The target is a bacterial HigA family addiction module antitoxin.

Target sequence: MVPRTRIPTHPGVILLREFLETVGISPAKLARHLGVPRSKVREIVSGTSAVEADMAWLLAGAFGTSPEFWIRLQNAYDLAVSRQARTDERLTGRV

Starting nanobody, numbered sequentially along the chain: EVQLVESGGGVVQPGGSLRLSCVASRIIISEYYMAWYRQTPGNQRDWLATIMVGGDTFYADSVKGRFTVSRDNAKNTVYLQMNSLRPEDTALYYCRDLYSGYWGQGTLVTVSS

The predicted pose of the binder on its target:
Amino acid sequence: MVPRTRIPTHPGVILLREFLETVGISPAKLARHLGVPRSKVREIVSGTSAVEADMAWLLAGAFGTSPEFWIRLQNAYDLAVSRQARTDERLTGRV
Amino acid sequence: EVQLVESGGGVVQPGGSLRLSCVASRIIISEYYMAWYRQTPGNQRDWLATIMVGGDTFYADSVKGRFTVSRDNAKNTVYLQMNSLRPEDTALYYCRDLYSGYWGQGTLVTVSS
Repeated sequence: MVPRTRIPTHPGVILLREFLETVGISPAKLARHLGVPRSKVREIVSGTSAVEADMAWLLAGAFGTSPEFWIRLQNAYDLAVSRQARTDERLTGRV
Repeated sequence: EVQLVESGGGVVQPGGSLRLSCVASRIIISEYYMAWYRQTPGNQRDWLATIMVGGDTFYADSVKGRFTVSRDNAKNTVYLQMNSLRPEDTALYYCRDLYSGYWGQGTLVTVSS
């Protein structure tokens, strides 16, 4: 039983704080390395866009993780956000 | 005000084992992703392992199969079991919660013959 519920850190924020800052690579430099638009990486590290499967594979290759690492982080975030929205809406009863 | 205190470092021979501890205060570790990092002199901190709220664990390729992250929620403590240690594992080891981003002082592991 969990007495307190919180939204876990977005995987893009984890990418920024735990991977990019620790090795001294800017989001722009990462985008060039991955061969993706800079805006794609910026949206992810700001927490406004999801890490999807193709990006999960690219990040896995760049940082020596599994792609499942990134996907599991994203899924946990998405479920927590959805759970909070459902609590706030006070949805009408279920069948 | 979150505090993370790493301990259990020391000097060990190649092939040896150590278990690091990270005692947390002012957070409940079972509600946060917890991770281990290490830093060698002149380099940035490298991610090693993460334990998720649900207990799933993930490892960097460099330590997979040799290191195991775990936790004891009753003691509010995260562990890193390090086996088959190599000289290149010599580093200052840090525990970190992935929500607040606090760094502790670290615990030094030296692997030398």

Every structure and binding outcome here was computed, and none was measured.

## Candidate 1: position 101

For the binder carrying Gly101→Val, association was predicted to be less favorable than for the starting design. This CDR3 glycine had only grazed target Arg17, and with valine the binder could not be placed reliably. The loop may have needed glycine's flexibility or small size.

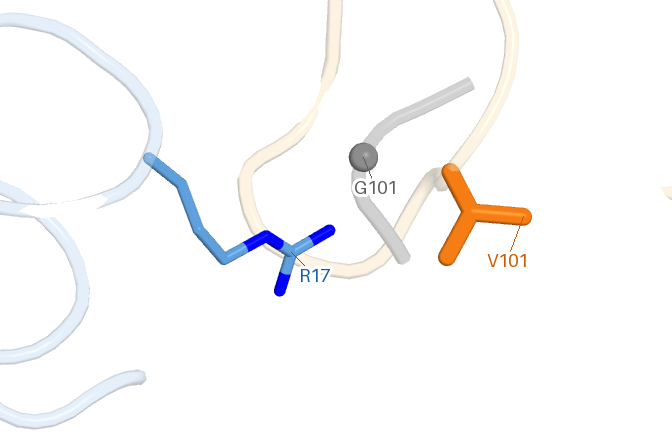
Gly101→Val overlaid on the earlier pose near target Arg17, with the old side chain gray, the new one orange and target residues blue. Dashes in these pictures mark polar contacts in a single prediction; a bond that most other predictions lack is treated as absent in the text.

## Candidate 2: position 53

With Val53→Thr, the modelled complex seemed more tightly bound, and this became the running best. Neither residue at this CDR2 position touched the target consistently, so the contacts did not explain the gain.

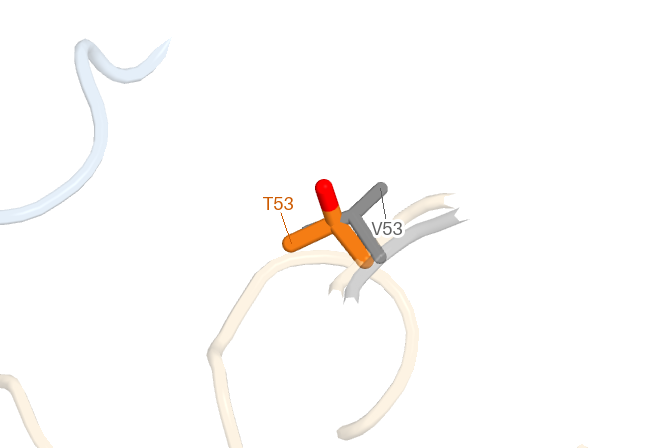
Val53→Thr, with no target residue close enough to draw.

## Candidate 3: positions 31 and 50

Glu31→Asp + Thr50→Tyr gave much weaker computed binding. In CDR1, Glu31 had formed a salt bridge with target Arg4; in CDR2, Thr50 had rested against target Phe69. No dependable pose emerged. The shorter acid may have fallen short, or the bulky tyrosine may have crowded the interface.

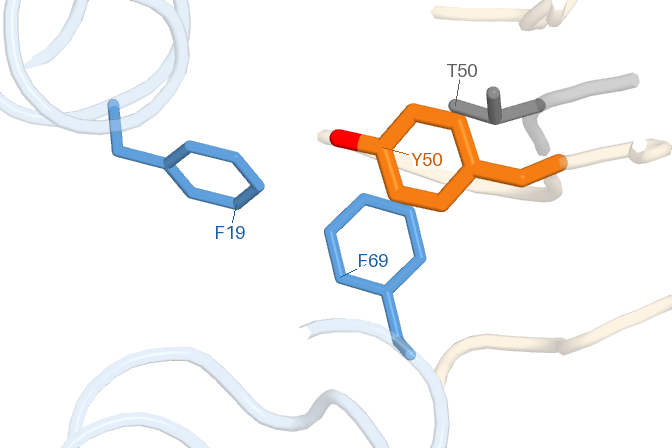
Thr50→Tyr beside target Phe19 and Phe69.

## Candidate 4: positions 33 and 96

For Tyr33→Met + Arg96→Ser, predicted association was strongly disfavored relative to the running best. CDR1's Tyr33 had covered target Pro8, Ile14 and Leu73, while CDR3's Arg96 had paired with target Glu18. The pose became uncertain, and losing either the ring or the charge could have been responsible.

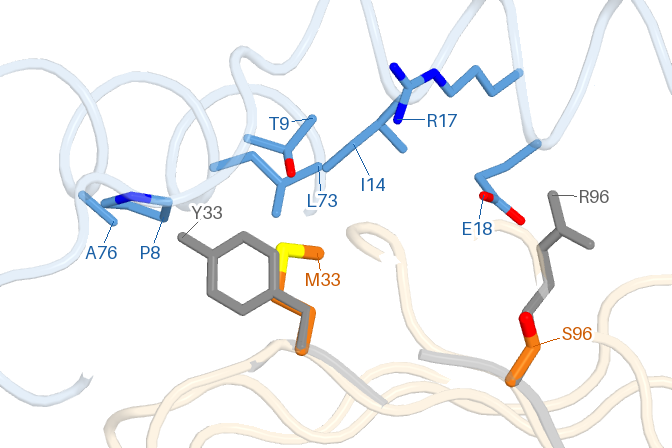
Tyr33→Met + Arg96→Ser overlaid on the earlier pose near target Pro8, Ile14, Glu18 and Leu73.

## Candidate 5: position 99

With Tyr99→Leu, the modelled complex seemed far more loosely bound. This CDR3 tyrosine had leaned against target Arg6 and made a backbone hydrogen bond to target Arg17. The variant had no reliable pose, perhaps because branched leucine fitted this polar spot less well than a flat ring.

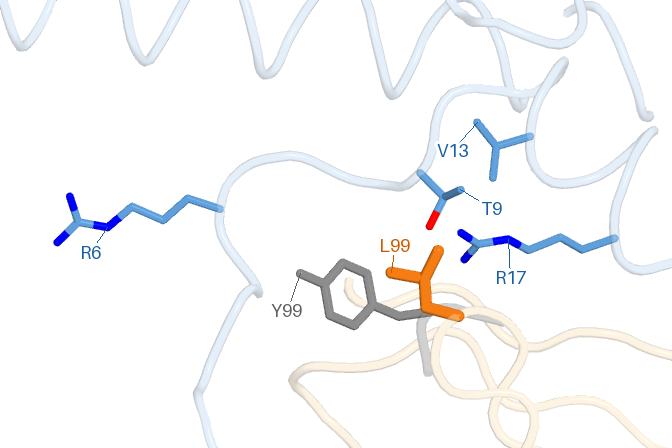
Tyr99→Leu near target Arg6, Thr9 and Arg17.

## Candidate 6: positions 58 and 96

Computed binding was much weaker for Phe58→Ile + Arg96→His. CDR2's Phe58 had lain against target Glu68, Phe69 and Arg72, and Arg96 had bridged to target Glu18. Isoleucine lacks the ring, and histidine is shorter than arginine and mostly neutral. With the pose unresolved, their effects could not be separated.

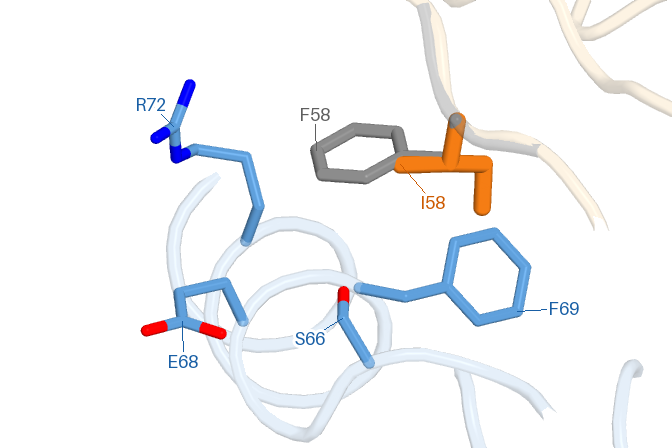
Phe58→Ile overlaid on the earlier pose near target Glu68, Phe69 and Arg72.

## Candidate 7: positions 31 and 58

For the binder carrying Glu31→Lys + Phe58→Met, predicted association was far less favorable, and no trustworthy pose was found. Lysine put a positive charge where Glu31 had paired with target Arg4, while methionine removed the flat face beside target Phe69 and Arg72. Either could have hurt.

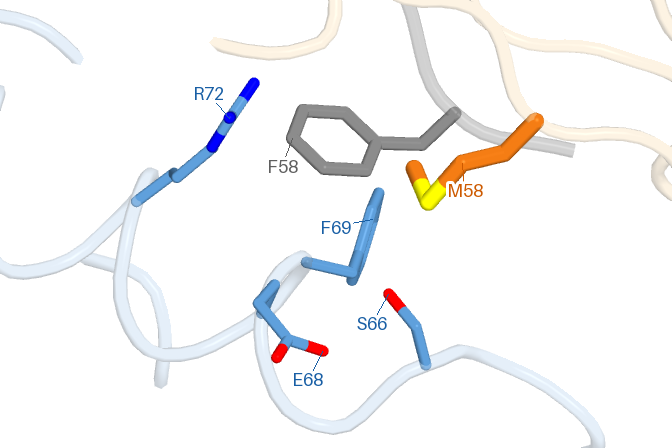
Phe58→Met beside target Glu68, Phe69 and Arg72.

## Candidate 8: positions 58 and 99

With Phe58→Leu + Tyr99→His, the modelled complex seemed much looser. The edits altered the side chains facing target Phe69 and Arg6, respectively, and the binder's placement was again uncertain. Leucine kept position 58 hydrophobic, but its effect was confounded with histidine's.

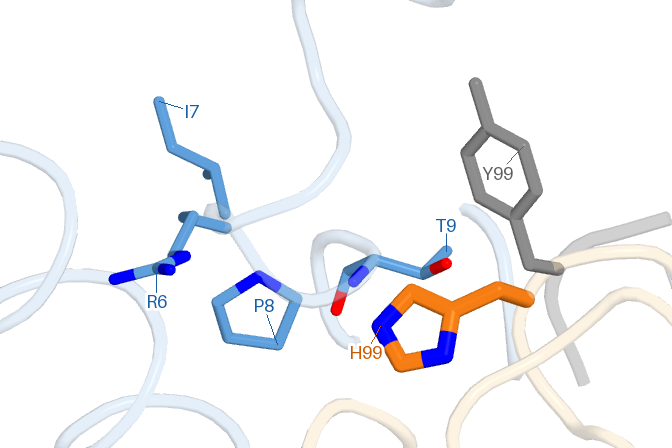
Tyr99→His near target Arg6, Pro8 and Thr9.

## Candidate 9: positions 56 and 99

Asp56→Glu + Tyr99→Gly gave tighter computed binding, and both edits were carried forward. In CDR2, the longer Glu56 kept the salt bridge to target Arg72 and added packing against it. Gly99 gave up the contact with target Arg6 but made backbone hydrogen bonds to target Glu18 as well as Arg17.

Binder Leu98 lost a backbone hydrogen bond to target Thr9, and Arg96 lost its packing against target Glu18. Neither edit was isolated, but tyrosine proved dispensable here, perhaps because glycine let the loop settle differently.

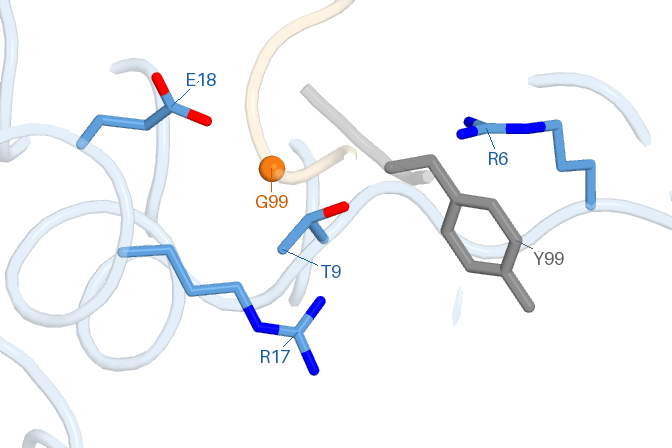
Tyr99→Gly near target Arg6, Arg17 and Glu18.

## Candidate 10: positions 58 and 98

For Phe58→Val + Leu98→Gln, predicted association was strongly disfavored, with no dependable pose. Valine shrank the side chain facing target Phe69, and glutamine put a polar group where CDR3's Leu98 had touched target Ile14 and Glu18. Both plausibly reduced hydrophobic burial.

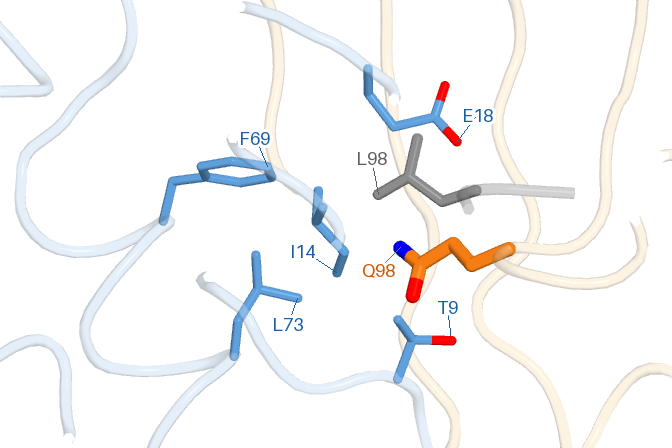
Leu98→Gln near target Ile14, Glu18 and Phe69.

## Candidate 11: positions 98 and 100

With Leu98→Trp + Ser100→Asp, the modelled complex seemed far more tightly bound, and it became the running best. Trp98 kept leucine's contacts with target Ile14 and Glu18 and reached target Phe19 and Phe69. It also hydrogen-bonded to Glu18 and, through its backbone, to target Thr9. Ser100 had brushed Glu18, whereas Asp100 made no lasting contact.

Among other shifts, binder Tyr37 moved its packing from target Glu18 to Thr22, and Thr50 lost touch with target Phe69. An indole, offering both a broad nonpolar face and a hydrogen-bond donor, seemed suited to this mixed pocket, although Asp100 may also have contributed.

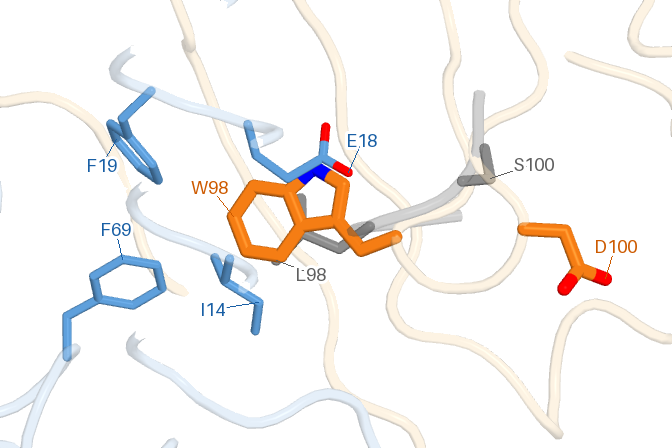
Leu98→Trp + Ser100→Asp with target Ile14, Glu18, Phe19 and Phe69.

## Candidate 12: positions 32 and 56

Computed binding was much weaker for Tyr32→Gln + Glu56→Tyr. In CDR1, Gln32 replaced ring packing against target Arg6 with a hydrogen bond. Tyr56 still touched target Arg72 but could not form the salt bridge, and binder Tyr37 lost contact with target Thr22. The missing charge pair and the missing CDR1 ring were both plausible causes.

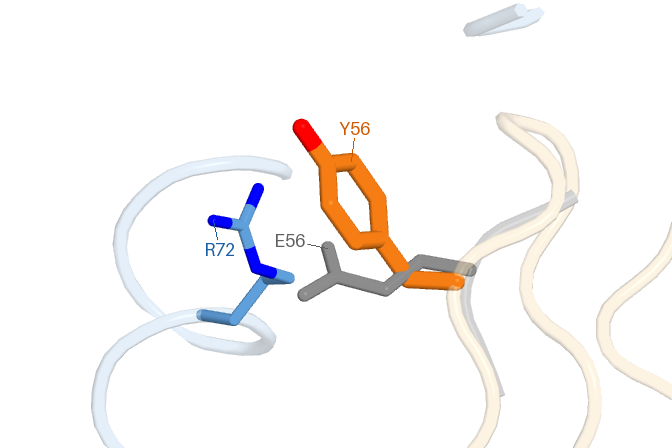
Glu56→Tyr beside target Arg72.

## Candidate 13: position 96

For the binder carrying Arg96→Leu, predicted association was disfavored relative to the running best. Leucine lost the salt bridge and hardly reached target Glu18. Binder Tyr37 and Trp98 each lost a hydrogen bond to that glutamate too, suggesting that arginine had held it in place for them.

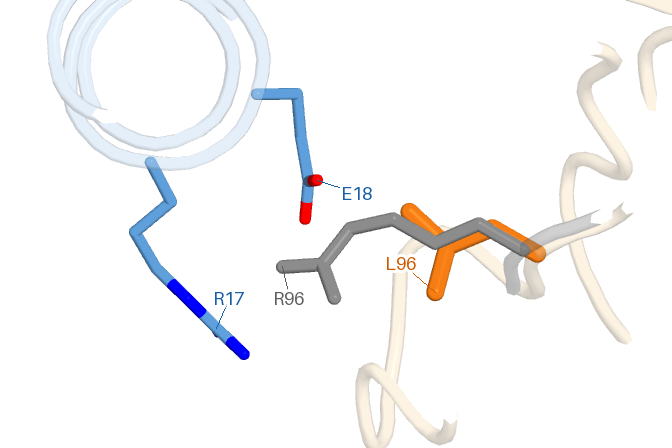
Arg96→Leu near target Arg17 and Glu18.

## Candidate 14: positions 32 and 59

With Tyr32→Phe + Tyr59→Val, the modelled complex seemed about as tightly bound, and the running best was retained. Phe32 preserved the packing against target Arg6, suggesting that the hydroxyl mattered little. CDR2's Val59 gave up only a marginal contact with target Gly64, and binder Glu31 lost its backbone hydrogen bond to Arg6.

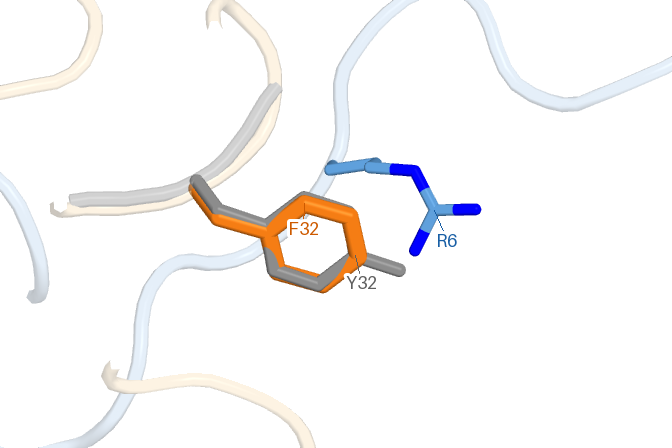
Tyr32→Phe beside target Arg6.

## Candidate 15: position 98

Trp98→Asn gave weaker computed binding. Asparagine hydrogen-bonded to target Thr9 through both backbone and side chain, but abandoned target Ile14, Glu18, Phe19 and Phe69. Binder Arg96 also traded its Glu18 salt bridge for a hydrogen bond to the backbone of target Arg17. The new polar contacts apparently could not replace what tryptophan had supplied.

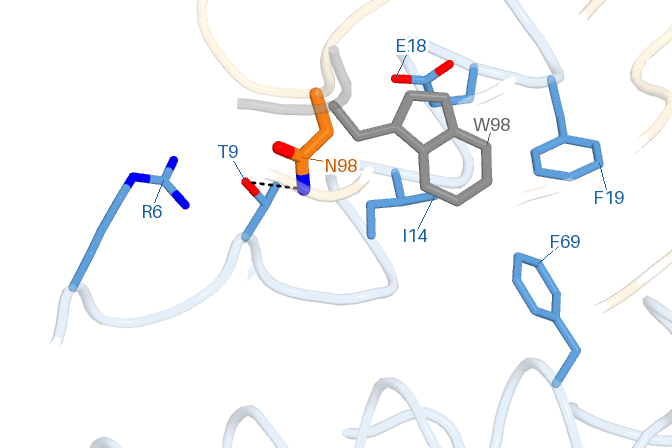
Trp98→Asn near target Thr9, Ile14, Glu18, Phe19 and Phe69.

## Candidate 16: position 58

For Phe58→Arg, predicted association was far less favorable, and the binder could not be placed reliably. Phenylalanine had lain against target Phe69 and Arg72, and a positive charge there may have repelled Arg72. The earlier uncharged replacements, though paired with other edits, also fared badly, which pointed to the lost ring as a common cause.

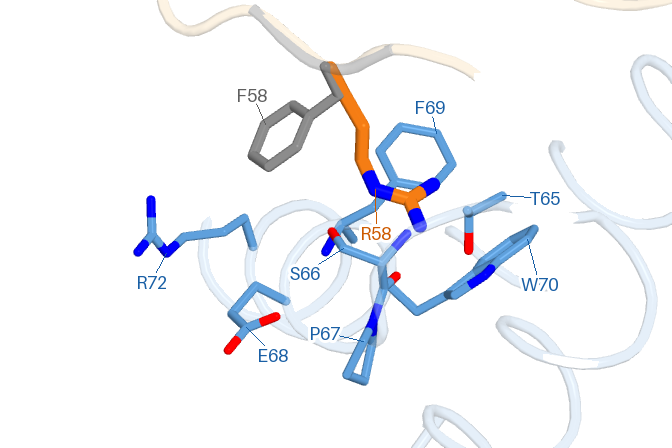
Phe58→Arg overlaid on the earlier pose near target Glu68, Phe69 and Arg72.

## Candidate 17: positions 33 and 96

With Tyr33→Phe + Arg96→Gln, the modelled complex seemed much more loosely bound. Phe33 kept target Pro8, Ile14 and Leu73 and added Ala76. Gln96 offered target Glu18 a hydrogen bond in place of the salt bridge. Binder Trp98 lost its own bond to Glu18, and Tyr37 and Trp103 left target Thr22. The lost charge probably mattered, though the missing hydroxyl could not be excluded.

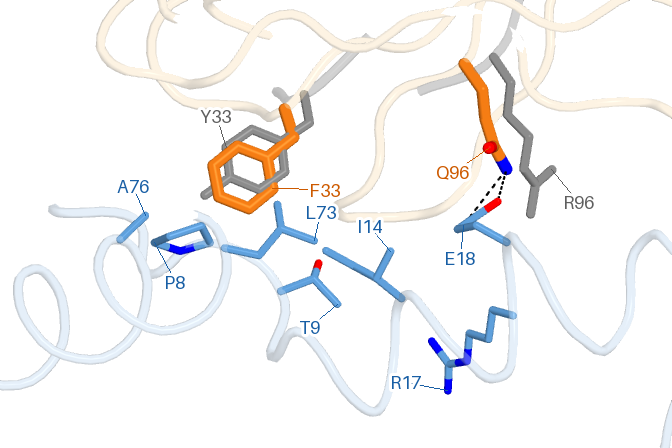
Tyr33→Phe + Arg96→Gln near target Pro8, Ile14, Glu18, Leu73 and Ala76.

## Candidate 18: positions 33 and 98

Computed binding was weaker for Tyr33→Asp + Trp98→Met. Asp33 lost target Pro8 and Ile14 and only skimmed Leu73. Met98 still reached target Ile14 and Phe69, but lost Phe19 and the hydrogen bonds to Thr9 and Glu18. Both edits likely left the hydrophobic surface less well covered.

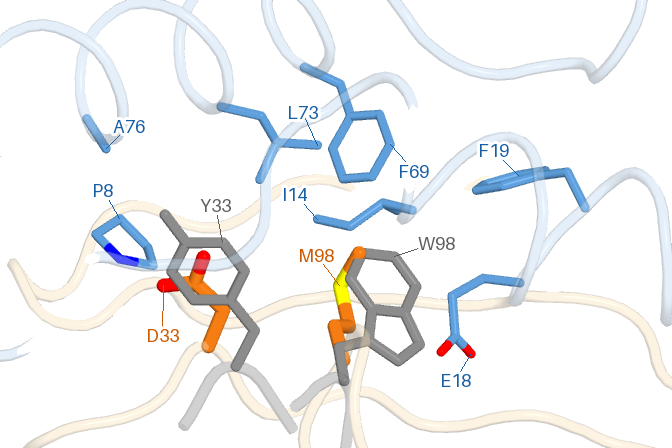
Tyr33→Asp + Trp98→Met near target Pro8, Ile14, Phe19, Phe69 and Leu73.

## What the predictions favored

Candidate 11 was the overall best, carrying Val53→Thr + Asp56→Glu + Leu98→Trp + Tyr99→Gly + Ser100→Asp. It had a confidently modelled interface and was predicted to bind far better than the starting design.

Final sequence: EVQLVESGGGVVQPGGSLRLSCVASRIIISEYYMAWYRQTPGNQRDWLATIMTGGETFYADSVKGRFTVSRDNAKNTVYLQMNSLRPEDTALYYCRDWGDGYWGQGTLVTVSS

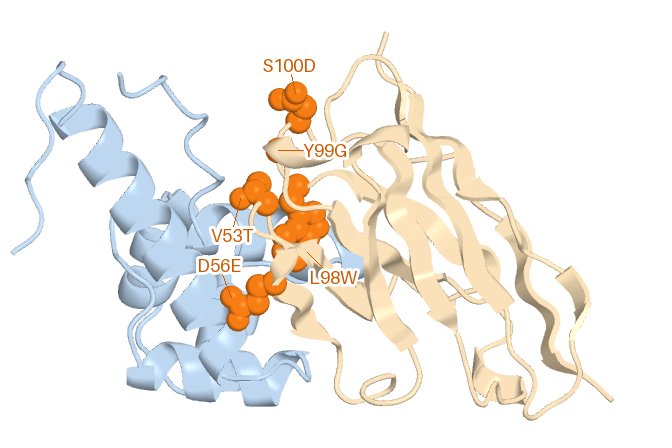
The final complex, with the target pale blue, the binder pale orange and side chains differing from the start as orange spheres.

The predictions favored aromatic cover for the target's largely helical hydrophobic face: binder Trp98 against Ile14, Phe19 and Phe69, Tyr33 against Pro8, Ile14 and Leu73, and Phe58 against Phe69 and Arg72. Framework Trp47 and CDR2's Met52, neither of them varied, extended that cover.

They also favored two charge pairs: binder Arg96 with target Glu18, supported by hydrogen bonds from Tyr37 and Trp98, and an acid at binder position 56 with target Arg72. Either tyrosine or phenylalanine at position 32 appeared to suit target Arg6.

The changes to avoid, on these predictions, were removing the charge at binder position 96, removing the ring at 58, putting a small polar residue at 98, and introducing leucine at 99 or valine at 101, where the best design had glycines.